Q: The target is a MYND-type domain-containing protein from Agaricomycetidae.

Target sequence: MGKITDAEEQLKKAVSVRMENGPAYDAAVSVENLGQVHEVKGDLEEARRVRLSHPADIMVCGNYDCPGETFDRSQLLACSGCQSAFYCGRACQVKDWRARHKTFCKKRT

Starting binder: YSEEGYRIIHSASASLLVVRAEAAGFSDDEIREALRLHAEVVGQRPSMTSTDYAKKMRSLFARIFQ

Co-folded model of the target and the binder:
């Protein structure tokens, strides 16, 4: 109850700070972090909505070990199961699946 | 970002770290070590650009949870 809700609140504030001023990459990182909180909550639809909420479609890869920086939405692959996590390529998708996303993914029907 | 802005950013990343660590089944000792590593990266913030800092923090999460 408290820790997940607190993390969501804190991350919304961090998104606002980075969106207000600073590099687009920084803001996209905070938005991706917020998306991960929604995955932990089991709310894959909200995770998708948050990740797609970037102004001008500026996003980061969902794999935190990705060497890239920013991407357009059109450059990213969505997880075919949940459609809520986004990756710059299959290699990053596989890494994040193994490390994290497999625990939270829910197939859309 | 201001000092308050960075404080907000740091609190948010620490909160995410705890939430993810608990979801991954980390023990209290493992969470404490993860937070120590997080604090170490926070301390390095003045030595780099904000984007390099954000990249370093993402890499820390990747290392902790791989």
């Amino acid at each position: 109850m408290g820790k997940i809700t607190d993390a969501e609140e804190q991350l919304k504030k961090a998104v606002s700070v980075r969106m207000e001023n600073g590099p687009a990459y920084d803001a996209a990182v905070s938005v991706e972090n917020l998306g991960q909180v929604h995955e932990v909550k089991g709310d894959l639809e909200e995770a998708r909505r948050v990740r797609l909420s970037h102004p001008a479609d500026i996003m980061v890869c969902g794999n935190y070990d990705c060497p890239g920086e920013t991407f357009d939405r059109s450059q990213l692959l969505a997880c075919s199961g949940c459609q809520s996590a986004f990756y710059c390529g299959r290699a990053c998708q596989v890494k994040d699946w193994r490390a994290r996303h497999k625990t939270f993914c829910k197939k859309r029907t | 970002y201001s000092e308050e802005g960075y404080r907000i950013i740091h609190s948010a990343s620490a909160s995410l770290l705890v939430v993810r660590a608990e979801a991954a089944g980390f023990s209290d000792d493992e969470i404490r070590e993860a937070l120590r590593l997080h604090a170490e990266v926070v301390g390095q913030r003045p030595s780099m650009t904000s984007t390099d800092y954000a990249k370093k923090m993402r890499s820390l999460f990747a290392r902790i949870f791989q």

Every structure and every gain, loss or tie discussed here is computed rather than measured.

What does Arg58→Tyr/Ala62→Tyr do to binding?

A: Predicted binding suffers. In binder helix 3, Arg58 hydrogen-bonds to target Tyr25 and the backbones of Cys61 and Asn63; of these bonds, tyrosine keeps only the one to Cys61. Tyr62 meets the same target residues as alanine, Tyr64 and Asp65. The lost bonds may matter, but this trial cannot separate the swaps.

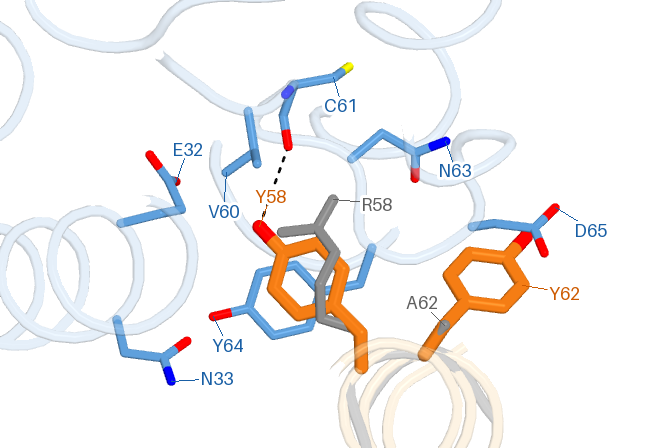
Arg58→Tyr/Ala62→Tyr near target Cys61, Asn63, Tyr64 and Asp65, with old side chains gray, new ones orange and target residues blue. Dashes in these pictures mark polar contacts in a single prediction; some don't hold up in repeat predictions, and the text doesn't count them.

Q: Does Phe65→Leu strengthen the binder's hold?

A: No, predicted binding stays roughly where it was. Phe65, in helix 3, only grazes target Ala99, and leucine finds no lasting contact, so little seems at stake. The starting design remains the incumbent.

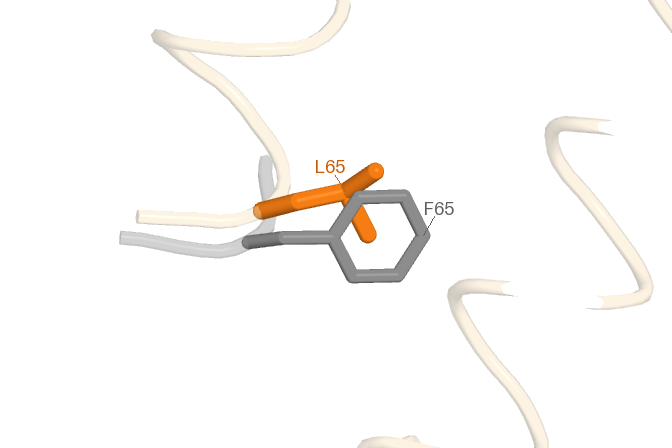
Phe65→Leu, with no target residue close enough to draw.

Q: How does Ala24→Leu/Phe65→Leu compare with the incumbent?

A: It is predicted to outperform it, and takes over. Ala24 in helix 1 has no stable partner, whereas leucine reaches target Arg100, Thr103 and Phe104. Leu65 now touches target Ala99 and Arg100. Since Leu65 alone is neutral, the gain probably comes from Leu24 covering nonpolar surface, perhaps with Leu65's help.

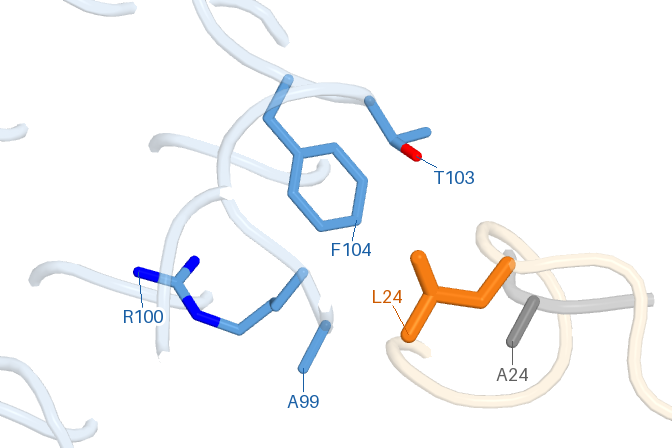
Ala24→Leu beside target Ala99, Arg100, Thr103 and Phe104.

Q: Up, down or flat for Gly5→Glu/Ser11→Lys?

A: Up, in the prediction, and both swaps are kept. In helix 1, Glu5 rests against target Val17, which glycine only brushes. Lys11 trades serine's hydrogen bond to target Gln10 for packing against it. Both new residues also favor helices, but neither can take sole credit.

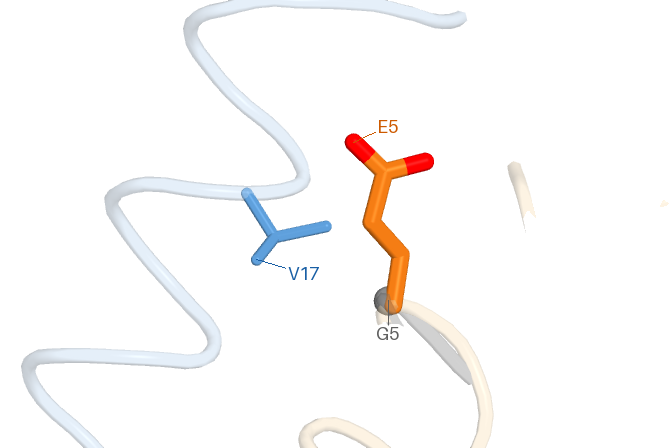
Gly5→Glu beside target Val17.

Q: Characterise the effect of Arg58→Tyr alone.

A: Strongly unfavorable: modelled binding falls sharply. Tyrosine adds contacts with target Val29 and Glu32 but loses the bond to Asn63's backbone, and binder Lys55 loses its salt bridge to target Glu69. Arginine's branched tip can donate hydrogen bonds to several backbone carbonyls at once, which a single hydroxyl probably cannot replace.

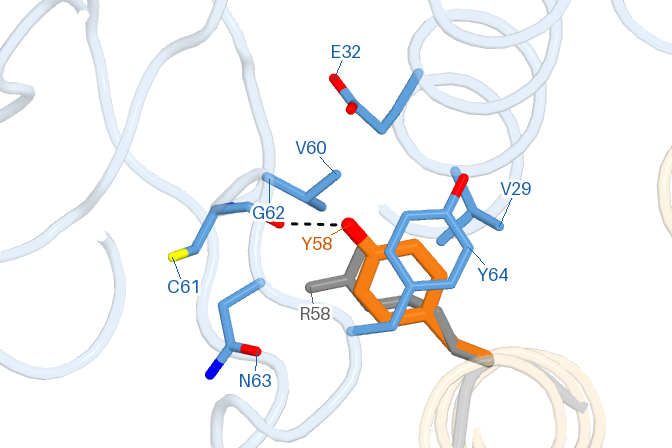
Arg58→Tyr among target Val29, Glu32, Val60, Cys61, Asn63 and Tyr64.

Q: Does Tyr1→Gln tighten the hold?

A: Yes, it strengthens predicted binding and joins the incumbent. At the binder's N-terminus, tyrosine lies against target Val17, Arg18, Asn21 and Gly22 and hydrogen-bonds to Asp26. Glutamine gives these up for a bond to Asn21's backbone, while binder Ala54 gains contact with target Asp26. The contacts don't clearly explain the gain.

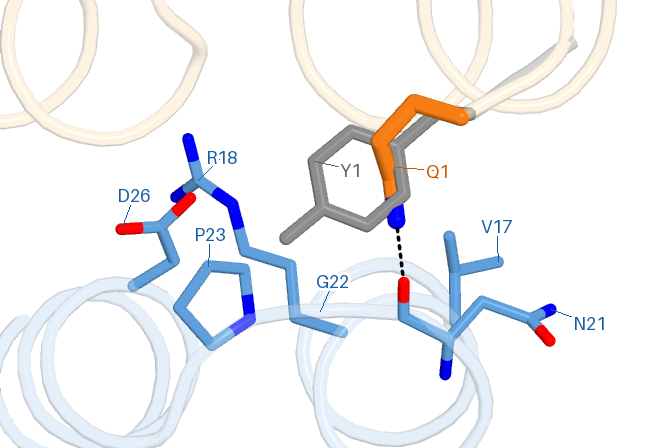
Tyr1→Gln near target Val17, Arg18, Asn21, Gly22 and Asp26.

Q: Weigh Leu16→Tyr/Leu24→Thr against the incumbent.

A: It probably matches the incumbent in predicted binding, and is not kept. In helix 1, Tyr16 retains leucine's contacts with target Leu11, Asn33 and Gln36, exchanges Val37 for Tyr64, and hydrogen-bonds to Gln36. The shorter Thr24 loses hold of target Arg100, Thr103 and Phe104. A gain may offset a loss, or both may be minor.

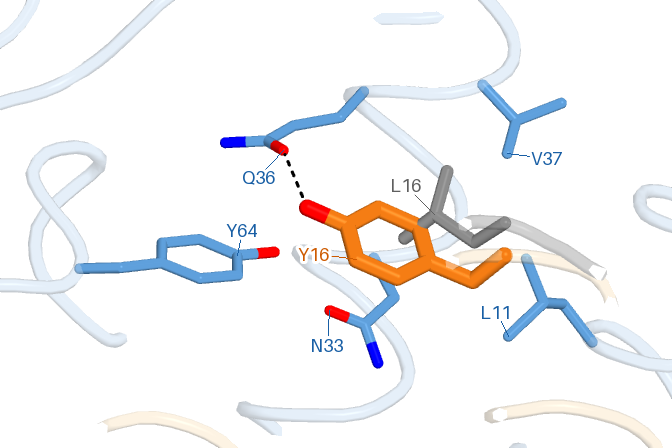
Leu16→Tyr among target Leu11, Asn33, Gln36, Val37 and Tyr64.

Q: Is Lys55→Arg up, down or flat?

A: Flat, as modelled, so lysine stays. Both residues reach from helix 3 to touch target Tyr25 and form a salt bridge with Glu69, though arginine packs less against that glutamate. Either positive side chain seems to serve.

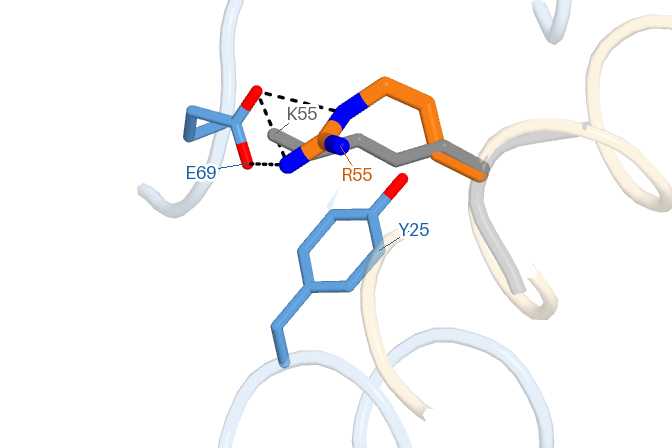
Lys55→Arg beside target Tyr25 and Glu69.

Q: What effect does Ala23→Met/Ala54→Arg have?

A: Predicted binding suffers badly. Ala23 in helix 1 touches target Phe104, and Ala54 in helix 3 sits against target Tyr25 and Asp26. The variant cannot be placed reliably, so its contacts are unknown. Either longer side chain might crowd a close fit.

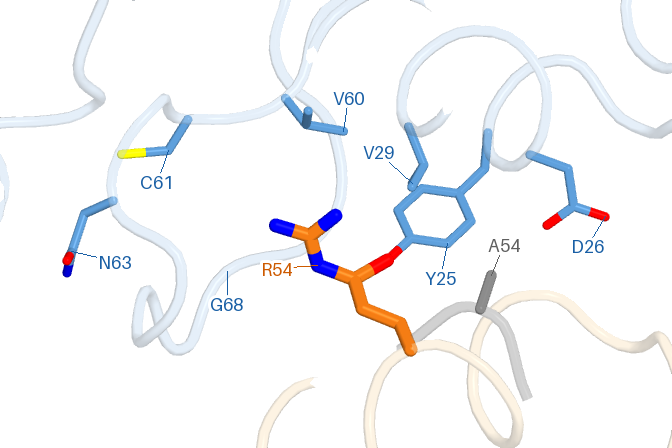
Ala54→Arg near target Tyr25, Asp26, Val29 and Val60.

Q: Does Ala62→Gly strengthen binding?

A: No, computed binding hardly moves, and alanine stays. Without the methyl group, contact with target Tyr64 and Asp65 fades, while binder Gln66 gains a hydrogen bond to Asp65. That methyl appears dispensable.

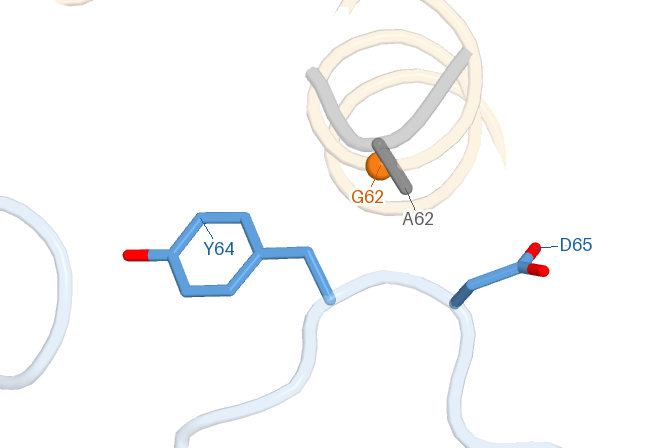
Ala62→Gly beside target Tyr64 and Asp65.

Q: Evaluate Ile9→Val/Leu65→Asn against the incumbent.

A: It is expected to underperform. In helix 1, the shorter Val9 keeps target Arg18 but loses Val17. Polar Asn65 only skims target Ala99 and Arg100, where leucine sits firmly. Reduced nonpolar contact at either site could be responsible.

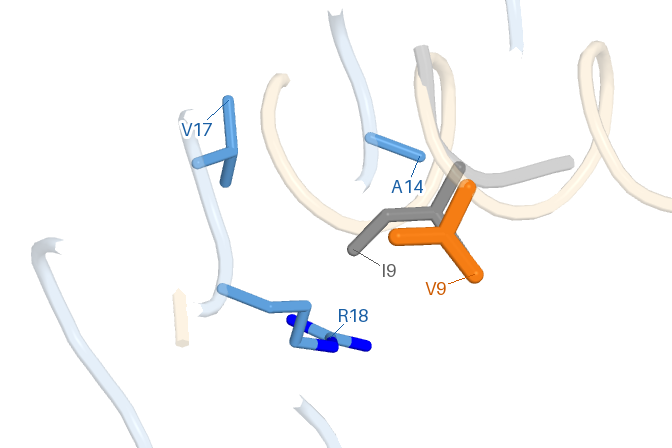
Ile9→Val near target Ala14, Val17 and Arg18.

Q: Up, down or flat with Leu16→Ser/Ala54→Lys?

A: Far down, by prediction. Ser16 keeps target Leu11 but loses Asn33, Gln36 and Val37. Lys54 touches target Tyr25 but no longer Asp26, despite their opposite charges, and the binder shifts position. A gap at 16, crowding at 54, or both could explain it.

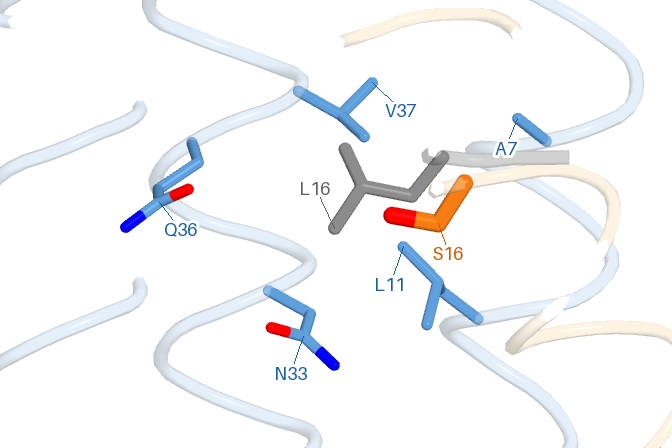
Leu16→Ser among target Leu11, Asn33, Gln36 and Val37.

Q: Characterise Ala12→Tyr/Ala54→Trp.

A: Very unfavorable for predicted binding. Ala12 in helix 1 nestles against target Gln10 and Leu11, as Ala54 does against Tyr25 and Asp26. With rings at both sites, no trustworthy arrangement emerges, suggesting that at least one lacks room.

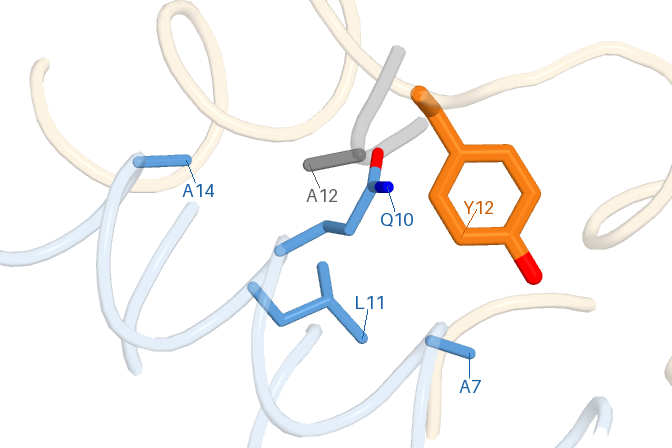
Ala12→Tyr near target Ala7, Gln10, Leu11 and Ala14, with the variant laid onto the incumbent's pose.

Q: Does Ala54→Gly/Arg58→Phe improve the grip?

A: No, modelled binding gets much weaker. Gly54 loses target Tyr25 and Asp26. Phe58 lies against target Tyr64 and Asp65, but its ring cannot make arginine's bonds to the Cys61 and Asn63 backbones. That echoes Tyr58, though glycine may share the blame.

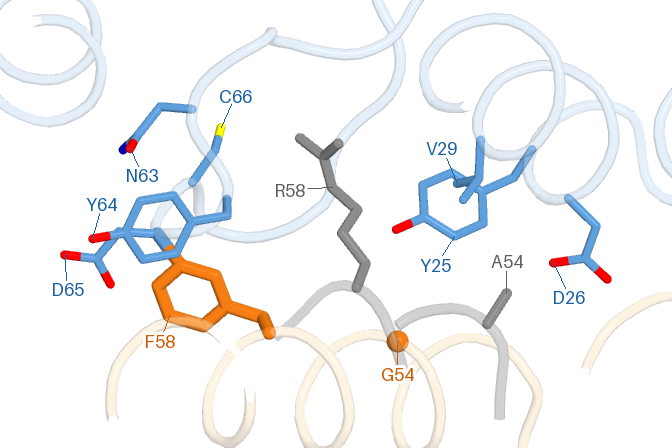
Ala54→Gly/Arg58→Phe near target Tyr25, Asp26, Asn63, Tyr64 and Asp65.

Q: How does Gln1→Ser/Ala12→Phe measure up?

A: It is predicted to fall far below the incumbent. With no dependable placement, the fate of Gln1's bond to target Asn21 and Ala12's fit against Gln10 and Leu11 is unclear. Both variants with a ring at 12 behave this way, suggesting crowding, though neither isolates it.

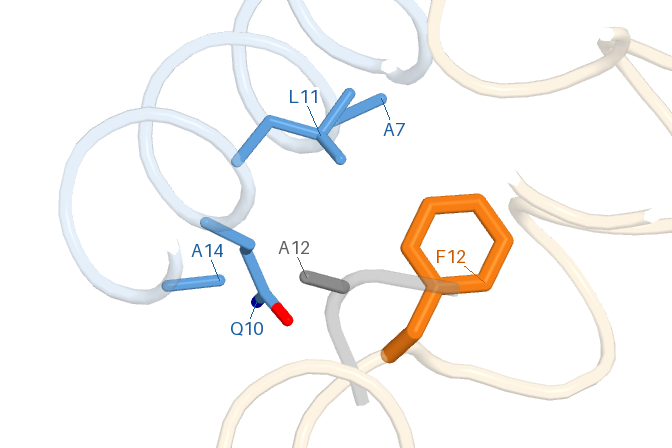
Ala12→Phe near target Ala7, Gln10, Leu11 and Ala14, with the variant laid onto the incumbent's pose.

Q: Up, down or flat for Glu5→Ala?

A: The prediction is flat, so glutamate stays. In the incumbent, Glu5 touches target Val17 and hydrogen-bonds to Asn21; alanine loses the bond and hardly reaches Val17. The earlier gain may therefore owe more to Lys11, or simply to replacing flexible glycine.

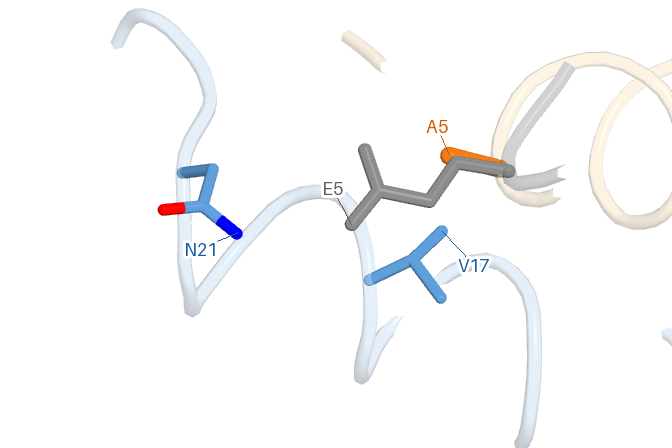
Glu5→Ala near target Val17 and Asn21.

Q: Which design is best overall?

A: The one carrying Tyr1→Gln/Gly5→Glu/Ser11→Lys/Ala24→Leu/Phe65→Leu. Its predicted binding is far better than the starting design's, and its interface is modelled with confidence.

Final binder: QSEEEYRIIHKASASLLVVRAEALGFSDDEIREALRLHAEVVGQRPSMTSTDYAKKMRSLFARILQ

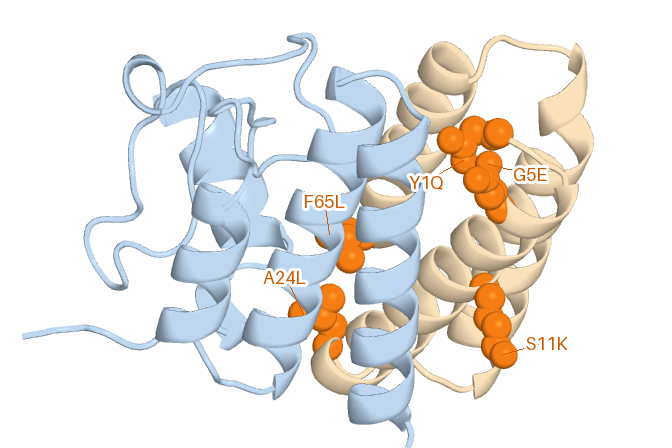
The final complex, with the target pale blue, the binder pale orange and side chains that differ from the start as orange spheres.

Q: What does this target want from a binder?

A: The predictions favor two helices lying closely against it. On binder helix 3, the clearest preference is Arg58, bonding to the target backbone at Cys61 and Asn63. Lysine or arginine at 55 pairs with target Glu69. Binder Ser50 and Thr51 hydrogen-bond to target Asp26, though neither is varied here.

On helix 1, the predictions favor isoleucine at 9 against target Val17 and a large side chain at 16 against Leu11. Binder Leu24 and Leu65 together cover the target patch around Arg100. Glutamine is preferred to tyrosine at binder position 1, while 5 and 62 tolerate trimming.

They argue against rings at 58 and, less certainly because the evidence comes from paired swaps, against enlarging the binder's alanines at 12, 23 and 54, shrinking Ile9 or Leu16, or putting asparagine at 65.